Nanobody variants against a bacterial toxin

Target, a bacterial toxin: MTRWDPEKNKRLKRGRGVSFEELMAAEVLVECEHPVRHNQGMLLVLLNDYVWVIPFVDDGGEMFLKTAFPSRKYTKRLLRGESL

Starting nanobody, numbered sequentially along the chain: QGQLVESGGGLVQPGGSLRLSCADAGDTFGRGSMAWYRQAPGKERELVARIFRSGSTDYADFVKGRFTISRDNAKSTLYLQMNSLKPEDTAMYYCARNVFSEGDYGPLYYWGQGTRVTVSA

Modelled complex:
């Protein structure tokens, strides 16, 4: 199960034009975990022709999404056919 | 940091089957995304299959239903069942775990040493 702060979600939609619902429905490009802290992770997803980075905390098998921001660097790499 | 160790490779005839295993020697075999890659001589390393935290799977087009990735979290083991093997599947197969760099939120890959699969008549 995936959760987030509803107020953060509203701010995200207003400020960056995406919601966590939209991001969770998008194609997952990469899922990573923190190299040491196993309760921390990151998703890279493709939404509206951009790569979005979504850090999260894993709490008891449940993901809590912290934020989301677009990545020009990884968007460019994807468009060039490079590995992410 | 755990070290990924692949096993189960070998020589097999076309149409045959192999089951690859990947174990993490440390306590770091997480519930996150893991994958199998392969590299044939003279070619770039390419994704074969990926399993996500959710248990969802993703396969390269060339797999065409012949391979199955799975994970046993209780045994800290990732598997690749390979059926209907073809000569073009001949390659070194690598287990991979994705982590991220805190500096730029970029993916990094931790690789095992690989296990060789040879498919020949």
């Amino acid at each position: 199960m995936t959760r987030w702060d509803p107020e953060k979600n509203k701010r995200l939609k207003r400020g960056r034009g995406v919601s966590f619902e939209e991001l969770m429905a998008a194609e997952v490009l990469v899922e990573c975990e923190h190299p040491v802290r196993h309760n921390q992770g990151m998703l890279l997803v493709l939404l509206n022709d951009y790569v979005w980075v979504i850090p999260f905390v894993d709490d008891g098998g449940e993901m809590f999404l912290k934020t989301a921001f677009p990545s020009r660097k990884y968007t460019k790499r994807l468009l060039r056919g490079e590995s992410l | 940091q755990g070290q990924l160790v692949e096993s189960g490779g070998g020589l097999v005839q076309p149409g045959g089957s192999l089951r690859l295993s990947c174990a993490d020697a440390g306590d770091t075999f997480g519930r996150g995304s893991m994958a199998w890659y392969r590299q044939a001589p003279g070619k770039e390393r390419e994704l074969v299959a990926r399993i996500f935290r959710s248990g969802s799977t993703d396969y390269a087009d060339f797999v065409k239903g012949r391979f199955t990735i799975s994970r046993d979290n209780a045994k800290s083991t990732l598997y690749l069942q390979m059926n209907s093997l073809k000569p073009e599947d001949t390659a070194m197969y690598y287990c991979a775990r994705n982590v991220f760099s805190e500096g730029d939120y970029g993916p990094l890959y931790y690789w095992g040493q690989g296990t060789r699969v040879t498919v020949s008549a």

Every structure here, and every gain, loss or tie in binding, is computed rather than measured.

1. Once F100->M is made in CDR3, the binder is predicted to grip the target about as tightly as the parent sequence, the best design so far. Methionine keeps the backbone hydrogen bond with target E33 and the packing against H34 and M42, but gives up packing against C32, E33 and G41. A flexible hydrophobic side chain seems an adequate substitute, though F100 stays.

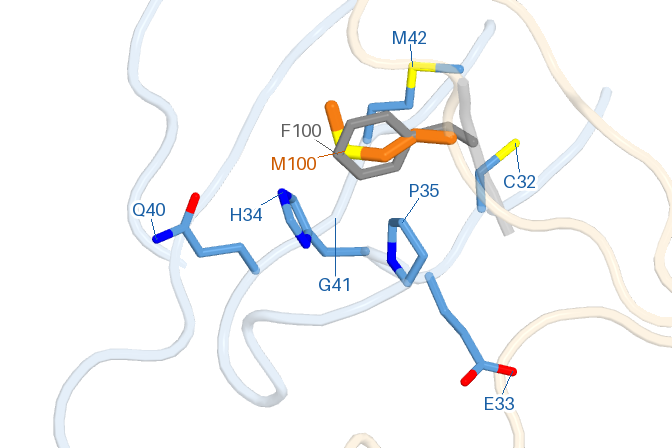
F100->M near target H34 and M42, with the old side chain gray, the new one orange and target residues blue. The close-ups each come from a single predicted structure, whose polar contacts are dashed; some don't hold up in repeat predictions, and the text doesn't count them.

2. Per the model, V99->D in CDR3 probably lowers affinity. Valine rests against target E33 and P35, while the variant has no reliable pose. A carboxylate beside E33 would plausibly be repelled.

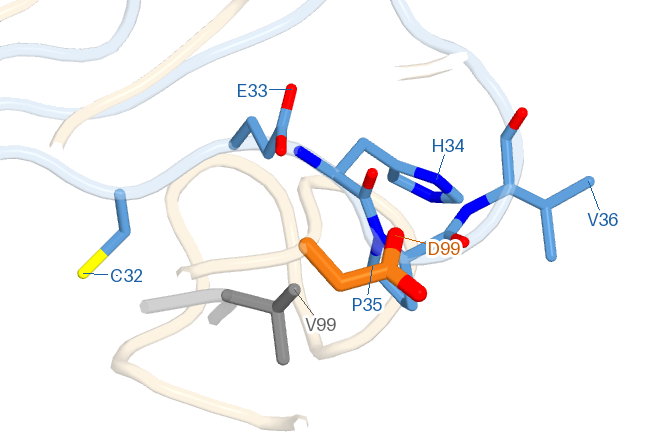
V99->D, overlaid on the earlier pose, near target E33 and P35.

3. Relative to the parent sequence, G106->F in CDR3 is expected to bind about the same. Glycine only grazes target M42 and Y74, whereas the ring packs against Y74. Binder D104 loses its salt bridge to target K73, among other shifts, so gains and losses may cancel. G106 stays.

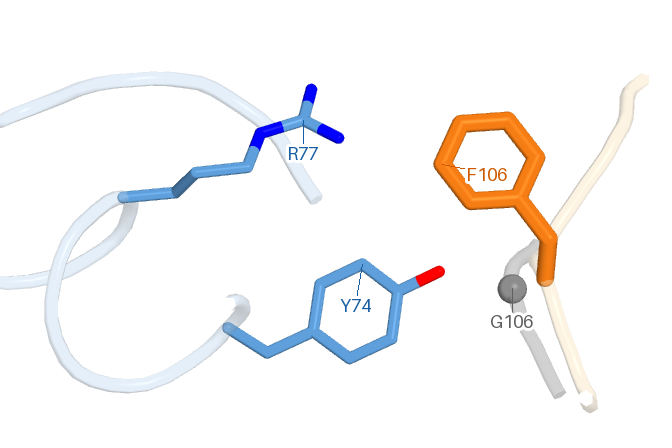
G106->F beside target Y74 and R77.

4. With F100->R and Y105->M in CDR3, the modelled grip is looser than that of the parent sequence. Both original rings touch target M42, and binder Y105 also covers target V53, P55 and F69. The variant cannot be placed confidently, but this largely nonpolar patch may suit rings better than a charge and a thinner chain.

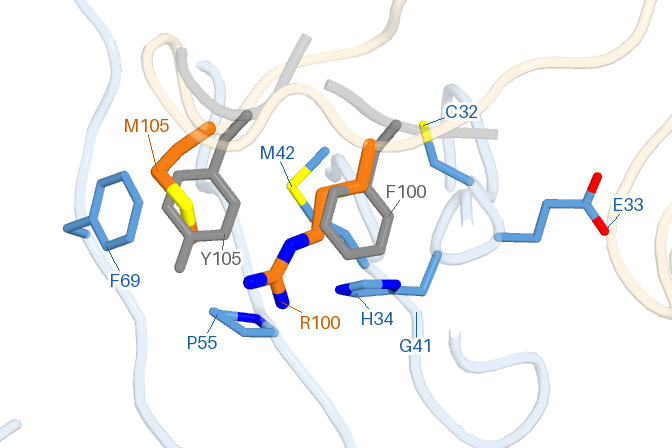
F100->R and Y105->M around target H34, M42 and F69.

5. The model suggests that F100->T with Y110->A, both in CDR3, reduces affinity. Binder F100 spans target C32 to H34, G41 and M42, while binder Y110 only brushes target P35. Threonine may be too short to replace the ring, but no dependable pose emerges and neither change is isolated.

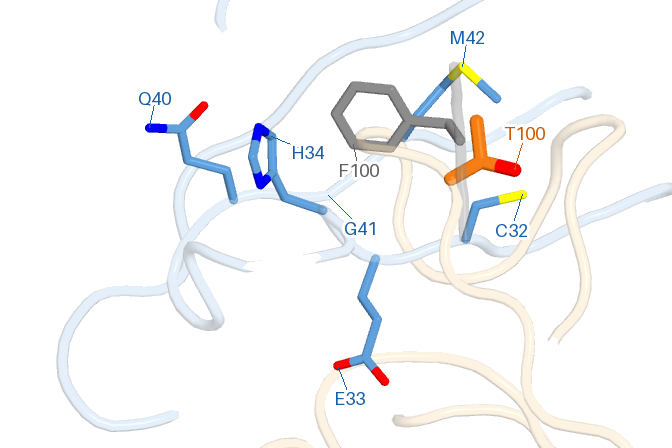
F100->T, overlaid on the earlier pose, near target C32, H34 and M42.

6. Compared with the parent sequence, R50->Y in CDR2 plus Y105->M in CDR3 is predicted to bind worse. Binder R50 lies at the edge of target L29 and V30, and binder Y105 sits on the nonpolar patch around target P55. Losing that aromatic cover could matter, although the variant's pose is uncertain and either change may contribute.

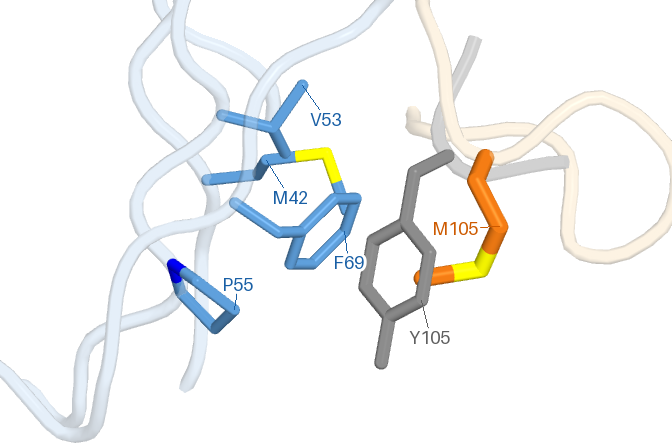
Y105->M among target M42, V53, P55 and F69.

7. Once V99->W and F100->K are made in CDR3, the binder is expected to hold the target more loosely. Both original residues lie against the target stretch around E33. The new contacts are unresolved, but lysine may be a poor replacement for a ring next to target M42.

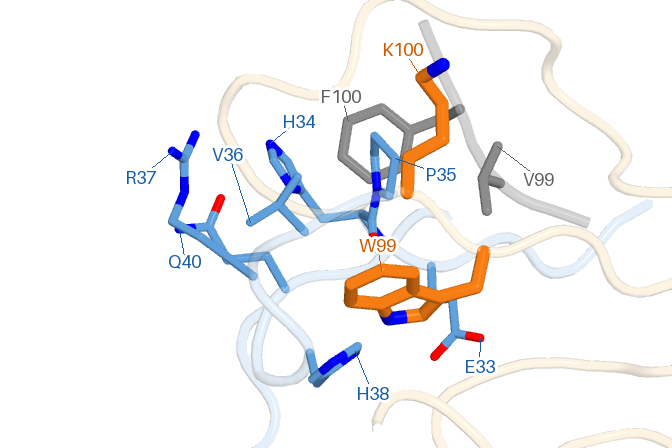
V99->W and F100->K, overlaid on the earlier pose, along target E33, H34 and P35.

8. Per the model, R31->S in CDR1 probably boosts affinity. Arginine's salt bridge to target D58 gives way to serine packing against target F56, and binder T28 stops packing against target H38. Binder R53 still pairs with target D58, so a second long cation may be unnecessary there. This variant becomes the parent sequence.

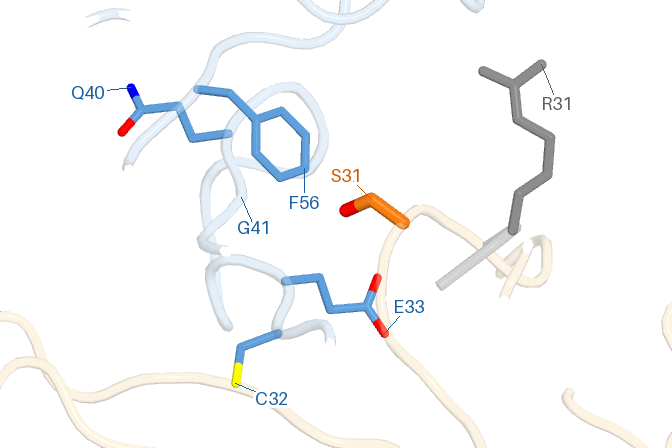
R31->S near target E33 and F56, with the old binder overlaid on the new pose.

9. Relative to the new parent sequence, S31->T in CDR1 with R53->K in CDR2 is computed to bind worse. Binder S31 touches target F56, and binder R53 engages target E31 and D58. No trustworthy pose results. Threonine's extra methyl may crowd the site, or lysine may fail to reproduce arginine's broad, flat charged group.

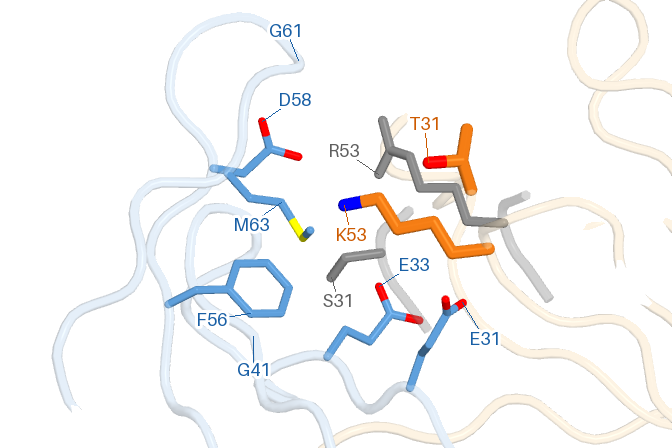
S31->T and R53->K, overlaid on the earlier pose, near target E31, F56 and D58.

10. With F100->L and D104->Y in CDR3, the predicted grip is far looser. In the parent sequence, D104 forms a salt bridge to target K73 and a hydrogen bond to target Y74. Tyrosine cannot supply that charge, and leucine offers less surface than F100 around target H34. The variant has no settled pose to separate these explanations.

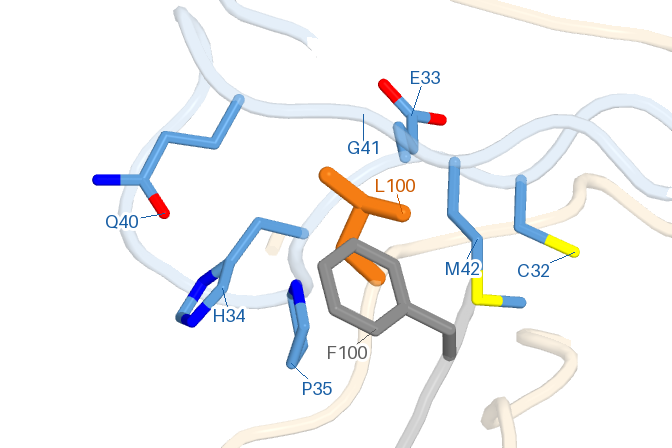
F100->L, overlaid on the earlier pose, near target C32, H34 and M42.

11. According to the model, V99->F with P107->V in CDR3 probably raises affinity greatly. F99 keeps valine's contacts with target E33 and P35. V107 still meets target V30 and Y74, trades L44 and L84 for C32, and adds a backbone hydrogen bond to Y74. Binder R50 and R53 gain contacts, while binder S33 loses hydrogen bonds to target E31. Removing proline may let the loop settle better, but the changes share the credit, and both carry forward.

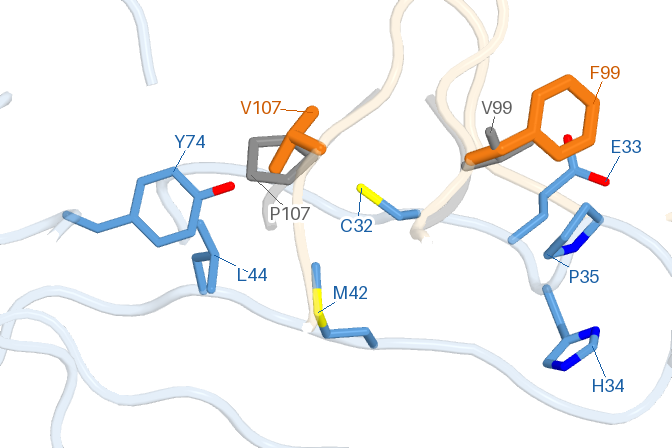
V99->F and P107->V near target C32, E33, P35 and Y74.

12. Against this parent sequence, F29->Y in CDR1 plus R50->S in CDR2 is expected to bind worse. Binder position 29 makes no stable contact either way. R50 hydrogen-bonds to the backbone of target V28 and L29, which serine seems too short to reach, making it the likelier cause.

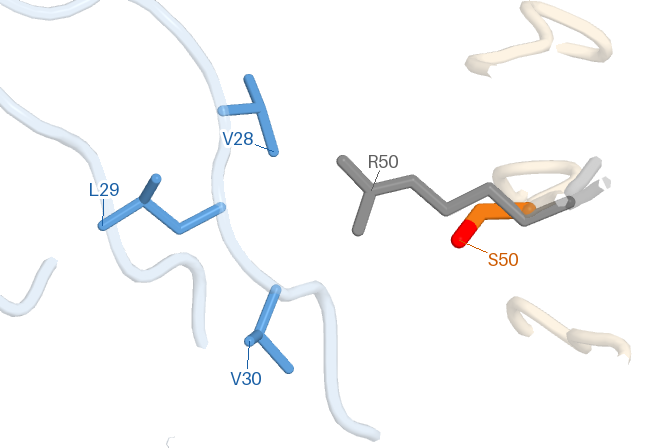
R50->S beside target V28, L29 and V30.

13. Once F29->R in CDR1 and Y109->F in CDR3 are made, the modelled grip is about as tight as before. R29 reaches target H38, while F109, lacking the hydroxyl, loses the hydrogen bond to the backbone of target L84. These effects may be small or may offset each other. Neither change is kept.

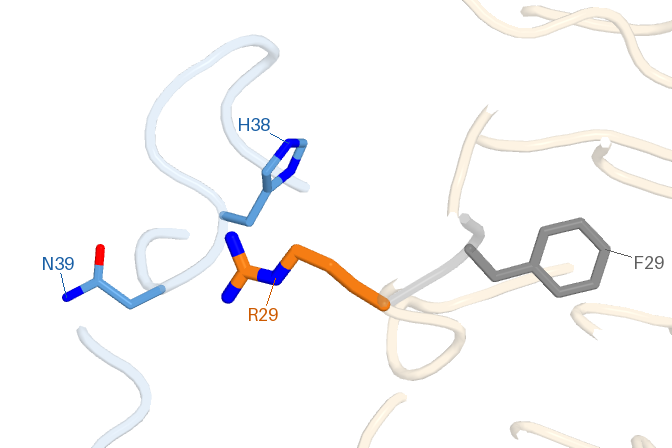
F29->R near target H38 and N39, with the old binder overlaid on the new pose.

14. Per the model, Y109->L in CDR3 probably lowers affinity. Leucine loses the bond to target L84 and finds no lasting contact. Binder Y37 and R50 bond to L84 instead, but binder R53 loses its salt bridge to target E31 and its packing against F56. Given trial 13, a ring at 109 may help support the binder's loops.

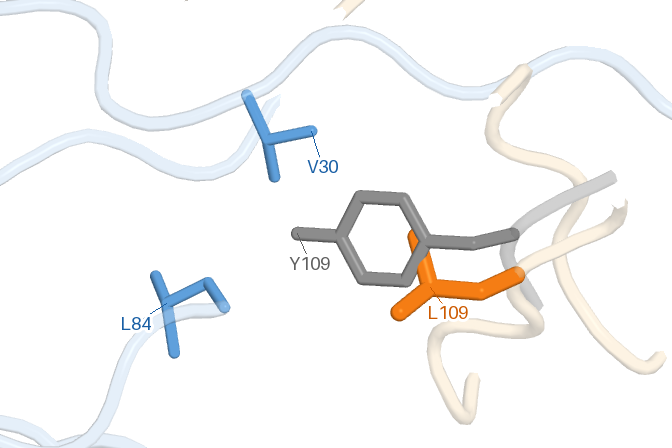
Y109->L near target V30 and L84.

15. Relative to the parent sequence, F52->S in CDR2 is predicted to bind far worse. The ring lies against target V28 and E31, whereas serine scarcely reaches E31, and binder R53 loses its backbone hydrogen bond to that residue. F52 appears both to supply packing and to position its neighbor.

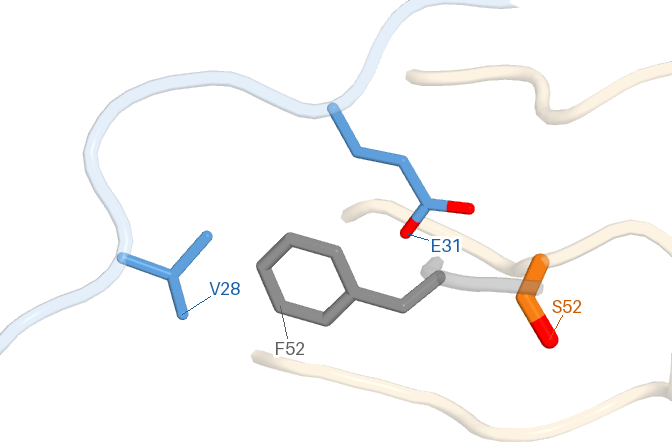
F52->S beside target V28 and E31.

16. With R50->E in CDR2 and F100->Y in CDR3, the binder is expected to grip far more loosely. Glutamate cannot donate the hydrogen bonds that R50 makes to the backbone of target V28 and L29. Tyrosine's hydroxyl may also fit poorly near target G41 and M42. Without a reliable pose, both explanations remain tentative.

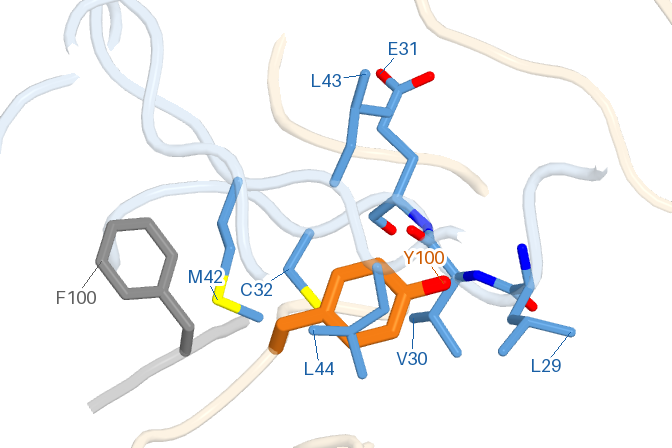
F100->Y, overlaid on the earlier pose, near target C32, M42 and L44.

17. The model indicates that binder D58->R in CDR2 with F99->K in CDR3 probably increases affinity. Position 58, previously without a steady partner, forms a salt bridge to target E27. K99 stays against target E33 but leaves P35. Binder R50 gains a hydrogen bond to target L84 as binder Y109 loses one. Added positive charge plausibly suits this acidic strand, though neither change is tested alone. Both enter the parent sequence.

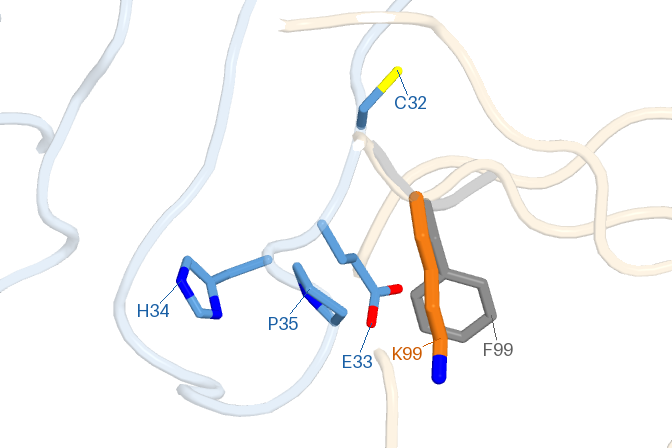
F99->K beside target E33 and P35.

18. Compared with that parent sequence, G32->Y in CDR1 plus Y109->F in CDR3 is computed to bind far worse. The original residues only skim target E33 and L84, respectively, and the variant's placement is uncertain. Since F109 is tolerated in trial 13, albeit in another background, a bulky ring replacing glycine is the likelier problem.

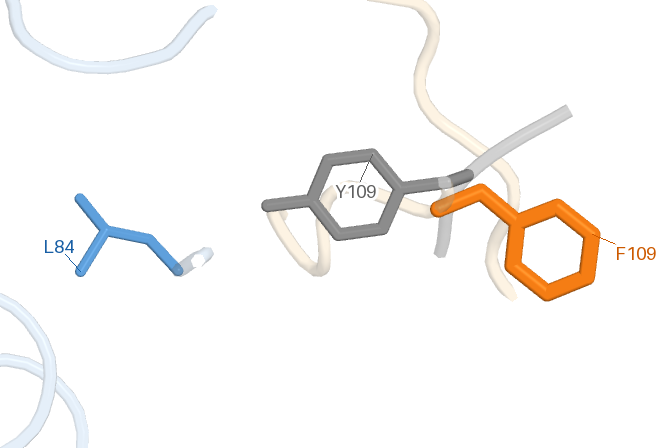
Y109->F beside target L84.

The best design overall comes from trial 17. It differs from the start by R31->S, D58->R, V99->K and P107->V, and is predicted to bind far better, with a confidently modelled interface.

Final sequence: QGQLVESGGGLVQPGGSLRLSCADAGDTFGSGSMAWYRQAPGKERELVARIFRSGSTRYADFVKGRFTISRDNAKSTLYLQMNSLKPEDTAMYYCARNKFSEGDYGVLYYWGQGTRVTVSA

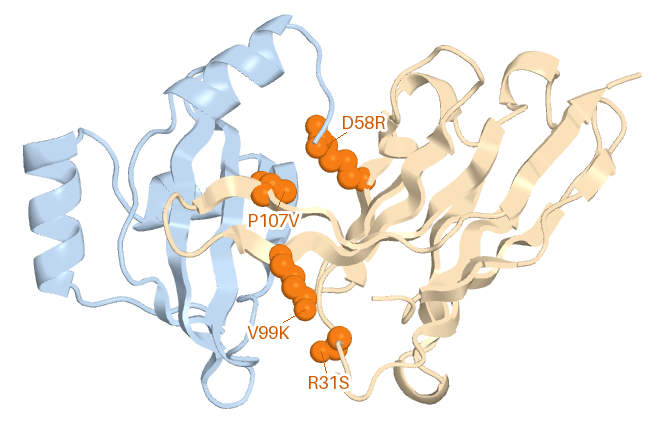
The final complex, with the target pale blue, the binder pale orange and side chains that differ from the start as orange spheres.

The predictions favor a binder that follows the target strand from E27 to E33 with aromatic packing, backbone hydrogen bonds and positive charge. Binder F52 covers target V28, V30 and E31, while binder F100 and Y105 flank target M42. Position 100 suits a large hydrophobic side chain, phenylalanine or methionine, and its backbone joins that of binder N98 in bonding to target E33.

Binder R53, R58 and R97 pair with the target's acidic residues, and binder R50 supplies a long hydrogen-bond donor to the target backbone. Serine is preferred over arginine at binder position 31, while V107 and K99, like R58, are favored as members of paired changes.

The predictions argue against aspartate at binder position 99, serine at 52 and leucine at 109. Less directly, paired changes also discourage charge at 100, bulk at 32, and replacing R50, R53, D104 or Y105.